Reshaping a nanobody against the toxin RelE

A lone arginine supplied the only basic side chain in a patch of RelE, an addiction module toxin from Hyphomicrobiales, that was otherwise rich in alanines, leucines and glutamates. This mostly helical surface was the target of a 116-residue nanobody. All structures and binding changes described here were computed predictions, not experimental observations.

Target sequence: MPRLVLSRQAARFLEALPTKQARQIAEKIAALAENPDAPASEPLRGYAPMRRLKAGEFRIVFVVEQDVLEIRLIGKRNDDEIYKALARALRK

Starting nanobody: QVQLQESGGGLVQPGGSLRLSCAASGDTSRIFYVGWYRQSPGKQRELVATIFMGGTTNHVYSVKGRFTISRENAKNAWYLQMNSLKPEDTGVYYCHALTLSARESWGQGTQVTVSS

Here is the predicted structure of the unmutated complex.
């Protein structure tokens, strides 16, 4: 079971949500922490080793390295901003 | 800020039980998760169990079935029930909280010693 880390973007996204929605995302992250290789997650195309998890209307981008689960980005399922933010962070 | 205070550690025989408590004060309304960590002599601090704001718990394999993390919202308190204790469980146990603003808080730790 890895140690959890939230990126600044992920933390700000969660902080802006109503508590009920933040709780729902927390439940998905808890399941991910128990089994990071869960079939519900998929490789994030073009951004290895990052993976994507669907959480209702939300998408969670994460990576697991060594013994750390890092939540890199959280956004809505139809929000191109999550991919634009990821591209900026990588400084293509 | 959230302040955390652990209690309930002590000396116990192998096979015995202890219940650790973590009391929180300050701004506790938006805690994302609470975890118990331990640090054995000569080792790095390691995660033992977590409870998320939705109530879901996780336990590391070495304590699964023996330890149970729980929460009592009315008291702003979290617990680690430790059964069937082994000498390998000896260490300092820390309570850790992460808020939705990504602020971390650590308690000062409580010593657990499992010895004949």
């Amino acid at each position: 079971m890895p140690r959890l880390v939230l990126s600044r973007q992920a933390a700000r996204f969660l902080e802006a949500l109503p508590t009920k929605q933040a709780r729902q995302i927390a439940e998905k992250i808890a399941a991910l922490a128990e089994n990071p290789d869960a079939p519900a997650s998929e490789p994030l195309r073009g951004y290895a080793p990052m993976r994507r998890l669907k959480a209702g209307e939300f998408r969670i981008v994460f990576v697991v390295e060594q013994d750390v689960l890092e939540i890199r980005l959280i956004g809505k399922r139809n929000d191109d901003e999550i991919y634009k933010a990821l591209a900026r962070a990588l400084r293509k | 800020q959230v302040q955390l205070q652990e209690s309930g550690g002590g000396l116990v025989q192998p096979g015995g039980s202890l219940r650790l408590s973590c009391a929180a004060s300050g701004d506790t309304s938006r805690i994302f998760y609470v975890g118990w960590y331990r640090q054995s002599p000569g080792k790095q601090r390691e995660l033992v169990a977590t409870i998320f704001m939705g109530g879901t718990t996780n336990h590391v394999y070495s304590v699964k079935g023996r330890f149970t993390i729980s929460r009592e919202n009315a008291k702003n308190a979290w617990y680690l029930q430790m059964n069937s204790l082994k000498p390998e469980d000896t260490g300092v146990y820390y309570c850790h909280a992460l808020t939705l603003s990504a602020r971390e808080s650590w308690g000062q730790g409580t010593q657990v010693t499992v010895s004949s």

Numbering runs sequentially along each chain and follows no antibody scheme. In the starting model, binder Phe32 in CDR1 and Phe52 in CDR2 covered a hydrophobic patch around target Leu4, Ala26 and Ile29, while CDR3 reached target Leu6 and Glu15. Each trial modified the best design so far, called the parent.

In trial 1, H59W+L100K was predicted to impair engagement with the target. Position 59 in CDR2 only grazed target Met1 with either ring. In CDR3, Leu100 had rested against target Glu15, but the lysine lay against Leu14 instead of pairing with that acid. Binder Phe52 also lost target Ile29, and binder Asn58 its hydrogen bond to Glu34. Neither substitution was kept.

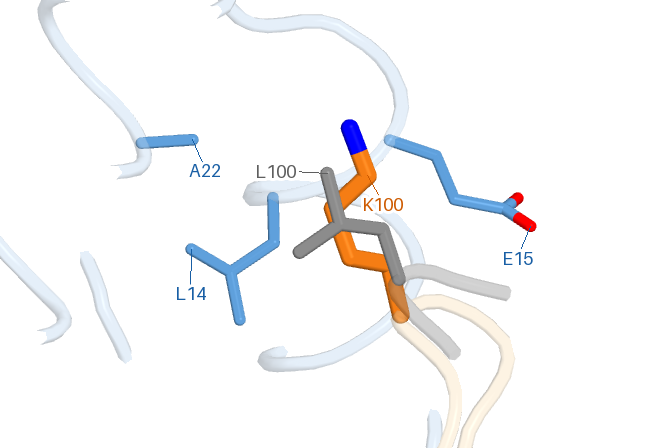
L100K near target Leu14, Glu15 and Ala22, with the old side chain gray, the new one orange and target residues blue. These views use one predicted model apiece and draw its polar contacts as dashes; the text follows the consensus of the predictions, so the two can differ.

Trial 2 built Y33W from the parent and gave a weaker predicted binder. Both rings at this CDR1 position met target Leu4, but neighboring binder Phe32 lost its own contact with that leucine. The larger indole may have crowded it aside.

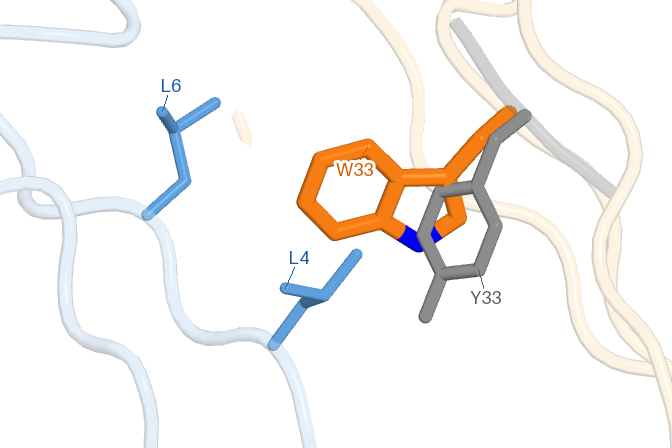
Y33W with target Leu4 and Leu6.

Introducing M53I+A102G in trial 3 brought a decline in modelled binding. Met53 in CDR2 had stretched across target Ala22, Arg23 and Ala26, whereas the shorter, branched isoleucine reached only Arg23. Position 102 in CDR3 stayed marginal to target Ala11. Binder Phe32 lost Leu4, and binder Asn58 its bond to Glu34. Poorer coverage of the helix was a plausible cause, though neither substitution was tested alone.

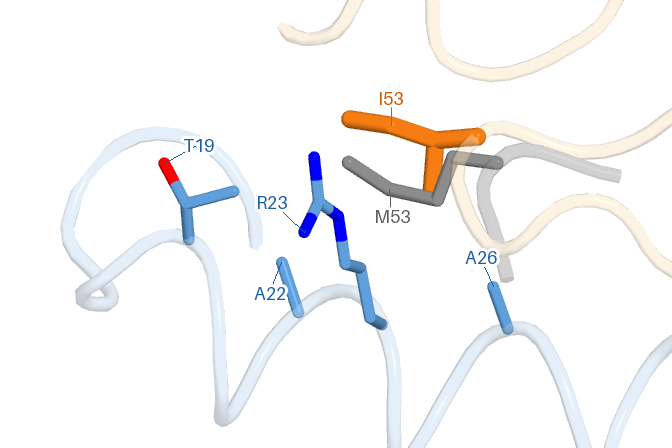
M53I with target Thr19, Ala22, Arg23 and Ala26.

Judged against the parent, G54S in trial 4 conferred improved predicted binding. The CDR2 glycine had scarcely reached target Arg23 and Glu27; serine settled against both and against Ala26. Binder Asn58 traded its hydrogen bond to Glu34 for simple packing, and Phe52 lost target Ile29. A small polar side chain apparently filled a gap beside the charged residues, and this variant became the parent.

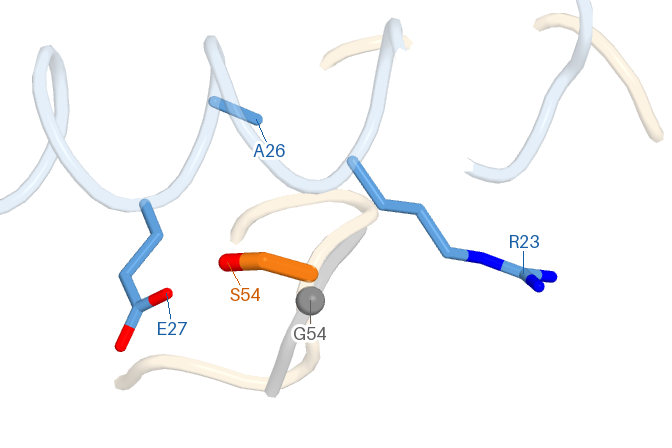
G54S with target Arg23, Ala26 and Glu27.

When the binder took on S54R in trial 5, its expected engagement was severely impaired. No reliable bound arrangement emerged, so new contacts could not be read. Arginine was perhaps too long for the space serine occupied, and it would have brought positive charge near target Arg23.

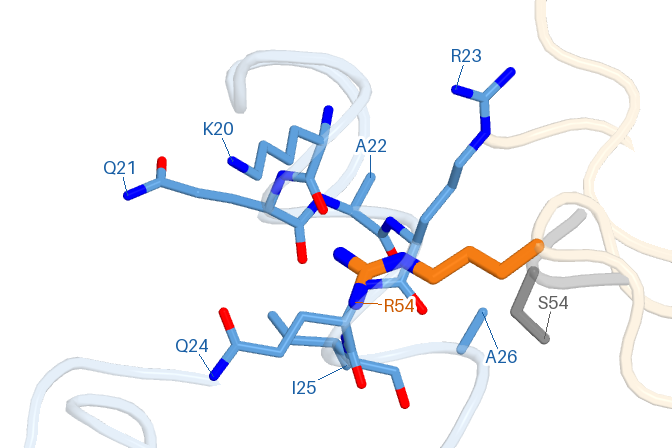
S54R laid onto the parent's pose, with target residues Lys20 through Ala26.

The F32V+Y33L variant of trial 6 was computed to be a far weaker binder, and its placement was uncertain. In the parent, Phe32 touched target Leu4, Leu6, Leu14, Ala26 and Ile29, and Tyr33 also leaned on Leu4. Shrinking both CDR1 residues together may have left this hydrophobic surface poorly covered.

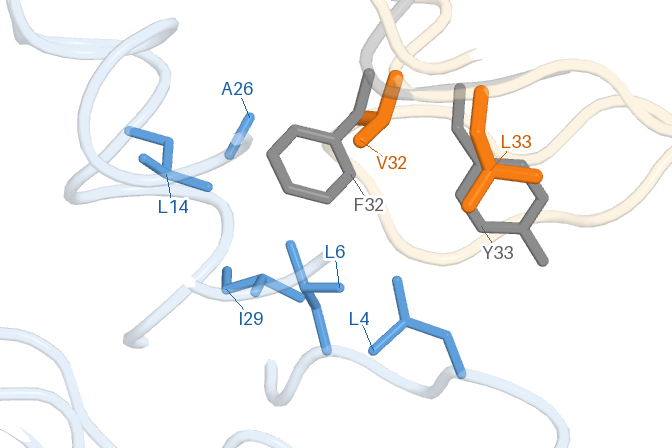
F32V+Y33L with target Leu4, Leu6, Leu14, Ala26 and Ile29.

Trial 7 introduced F32M+M53F, and predicted binding declined steeply. The exchange put a flexible chain on the hydrophobic patch and a rigid ring where methionine had followed the target helix from Ala22 to Ala26. Both remained nonpolar, which suggested a problem of shape, but there was no trustworthy complex to confirm it.

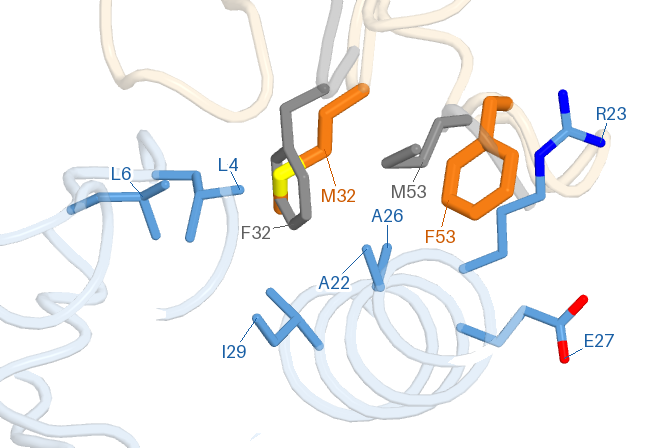
F32M+M53F with target residues including Leu4, Leu6, Ala22, Arg23 and Ala26.

Relative to the parent, F52L+S54D in trial 8 conferred greatly diminished binding in the prediction, with no well-defined docking. Binder Phe52 had lain against target Leu4 and Ala30, which leucine might have spanned less well. Aspartate at 54 would have faced the like charge of target Glu27. Either could have been responsible.

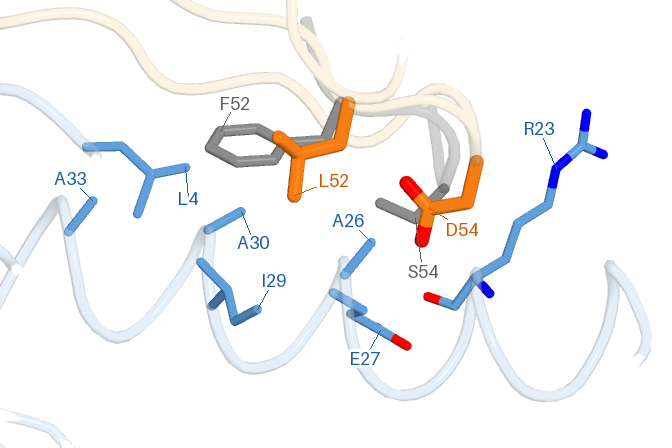
F52L+S54D with target residues including Leu4, Arg23, Glu27 and Ala30.

For trial 9 the change was T99Y, and the computed verdict was roughly neutral for binding. Threonine and tyrosine alike only brushed target Leu6 from this CDR3 position. Binder Leu100 shifted from target Glu15 to Ala22, while binder Phe32 and Ser54 lost Leu6 and Arg23, respectively. The ring found no real partner, and the parent was retained.

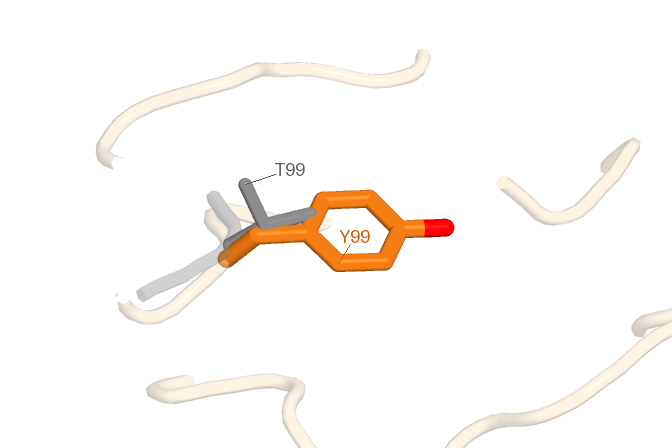
T99Y, with no target residue close enough to be drawn.

With F32L+S101G in trial 10, engagement was predicted to be enhanced. Leu32 kept target Leu6 and Ala26 but gave up Leu4, Leu14 and Ile29, and position 101 in CDR3 remained at the fringe of target Ala11 and Glu15. Binder Leu100 gained Ala22, while Ser54 lost target Arg23 and Asn58 lost its packing on target Glu34 and a bond to the Ala30 backbone. These contacts did not readily explain the gain, though smaller residues may have let the loops settle more comfortably. Both substitutions were carried forward.

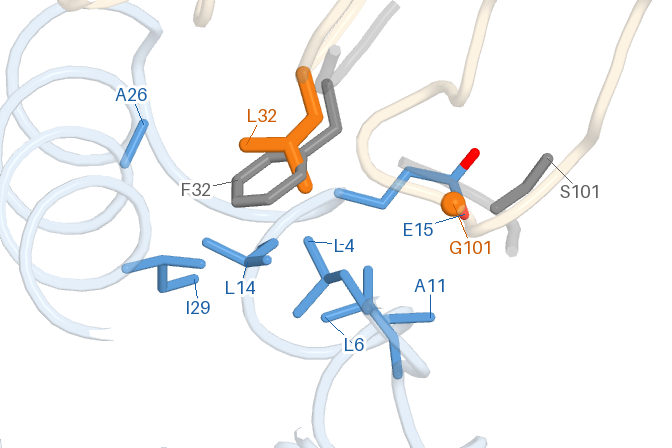
F32L+S101G with target residues including Leu6, Ala11, Glu15 and Ala26.

Built from this new parent, G101H in trial 11 was by far the weaker binder in the model and could not be placed with confidence. Glycine had sat just at the edge of target Ala11 and Glu15. An imidazole may have lacked room there, or the loop may have needed the backbone freedom of a small residue.

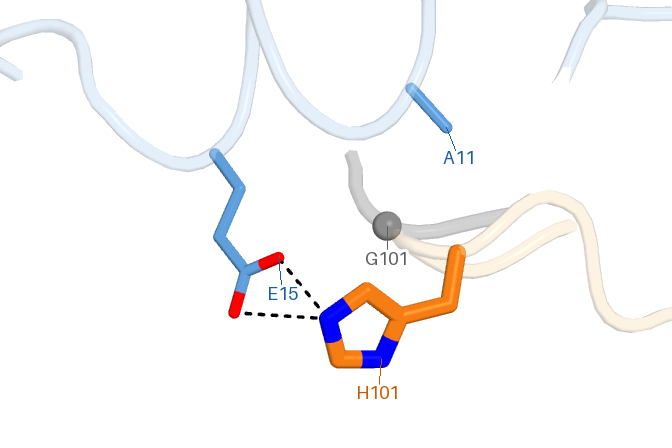
G101H with target Ala11 and Glu15.

Introducing S29D+R30K into CDR1 in trial 12 produced a large decline in expected binding and left the complex unresolved. Ser29 had hardly met target Thr19, but Arg30 had hydrogen bonded to Thr19 and to the backbone of target Leu14, Glu15 and Leu17. A broad guanidinium group suits the exposed carbonyls at a helix end, and lysine probably could not reproduce that network despite its matching charge. The aspartate may also have contributed.

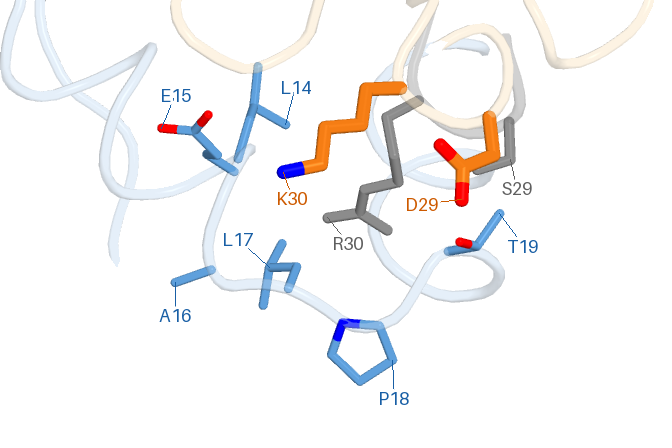
S29D+R30K laid onto the parent's pose, with target residues Leu14 through Thr19.

Compared with the parent, S54F+N58D in trial 13 conferred much poorer predicted binding, again without a dependable structure. Ser54 had fitted against target Ala26 and Glu27, where a phenyl ring may have been too bulky. Asn58, also in CDR2, had touched target Met1 and hydrogen bonded to Glu34; aspartate would have replaced a donor amide with a repelling charge.

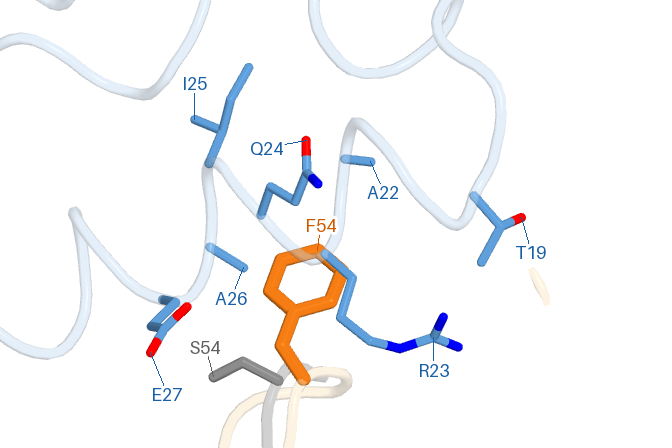
S54F laid onto the parent's pose, with target residues including Arg23, Ala26 and Glu27.

In trial 14 the change was I31F+F52Y, and the predicted verdict was stabilizing for binding. Position 31 in CDR1 made no lasting target contact before or after. Tyr52 kept target Ala30 but lost Leu4, while binder Asn58 regained its bond to the Ala30 backbone and its packing on Glu34. The benefit may thus have come indirectly, through loop positioning. Neither substitution could be credited alone, and both entered the parent.

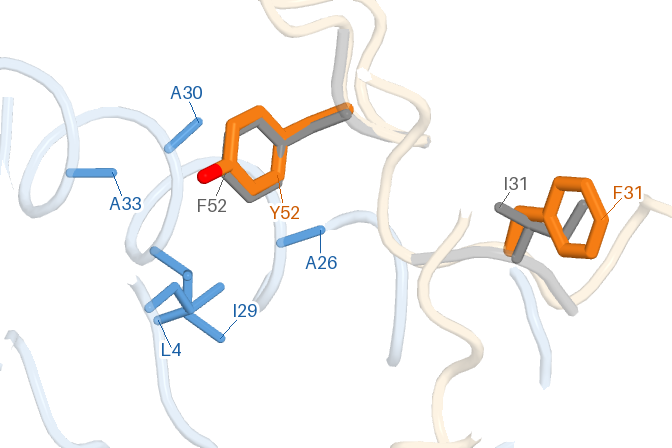
I31F+F52Y with target Leu4, Ala26, Ile29, Ala30 and Ala33.

Once the binder took on R30L+N58M in trial 15, its modelled engagement was heavily impaired, and no convincing bound geometry remained. Arg30 had bonded to the target around Leu14 to Thr19, and Asn58 to the backbone of target Ala30. Nonpolar replacements could not donate those hydrogen bonds, a likely reason for the loss.

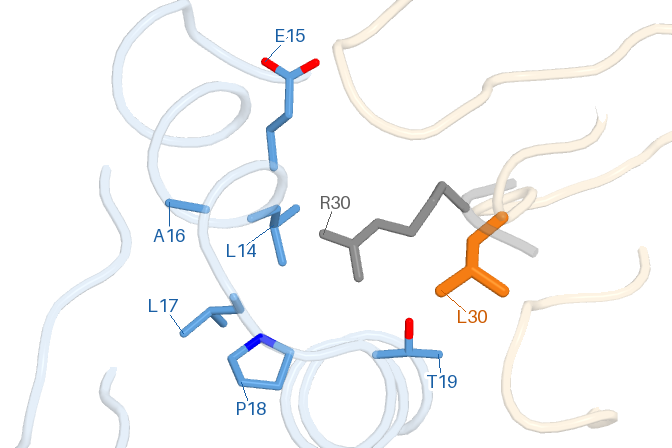
R30L laid onto the parent's pose, with target residues Leu14 through Thr19.

The S54Y+L98Y variant of trial 16 was predicted to be a much weaker binder. Where Ser54 had met only target Glu27, tyrosine added Arg23, Ala26, Ala30 and a bond to the Glu27 backbone. In CDR3, Tyr98 kept target Leu6, bonded to its backbone and added Val5, and binder Tyr33 bonded to the Leu4 backbone. However, binder Arg30 lost its bond to target Leu17, and binder Met53 and Thr56 lost Ala22 and Ala30, respectively. The large rings may have gained their contacts by displacing better ones, and the parent stood.

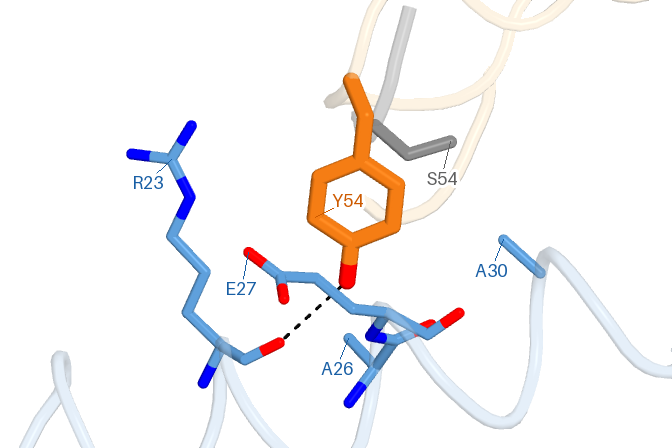
S54Y with the parent laid onto the variant's pose, beside target Arg23, Ala26, Glu27 and Ala30.

The best design overall came from trial 14 and carried I31F+F32L+F52Y+G54S+S101G. It was predicted to bind far better than the starting nanobody, through a confidently modelled interface.

Final nanobody: QVQLQESGGGLVQPGGSLRLSCAASGDTSRFLYVGWYRQSPGKQRELVATIYMSGTTNHVYSVKGRFTISRENAKNAWYLQMNSLKPEDTGVYYCHALTLGARESWGQGTQVTVSS

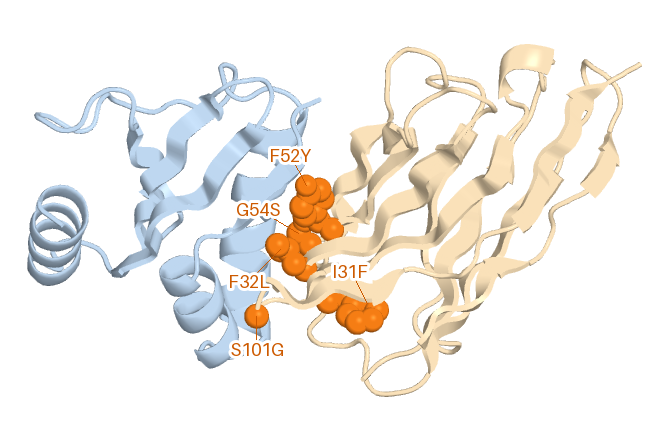
The final complex, with the target pale blue, the binder pale orange and side chains that differ from the start as orange spheres.

Against this target, the predictions favored a nonpolar center flanked by hydrogen bond donors. On the binder, Arg30 held the helix end around target Leu14 to Thr19, Asn58 held the target Ala30 backbone, and Arg103 formed a salt bridge with target Glu15. Binder Leu32, Tyr33, Leu98 and Leu100 covered the target's leucines, Tyr52 rested on Ala30, and a flexible Met53 followed the helix past Arg23. Small residues were preferred at binder positions 54 and 101, namely serine and glycine, although Gly101 gained only together with Leu32, as did Phe31 with Tyr52. The predictions disfavored bulk at 54 or 101, tryptophan at 33, and combinations that replaced Arg30, Met53 or Asn58 or set an acid beside target Glu27 or Glu34.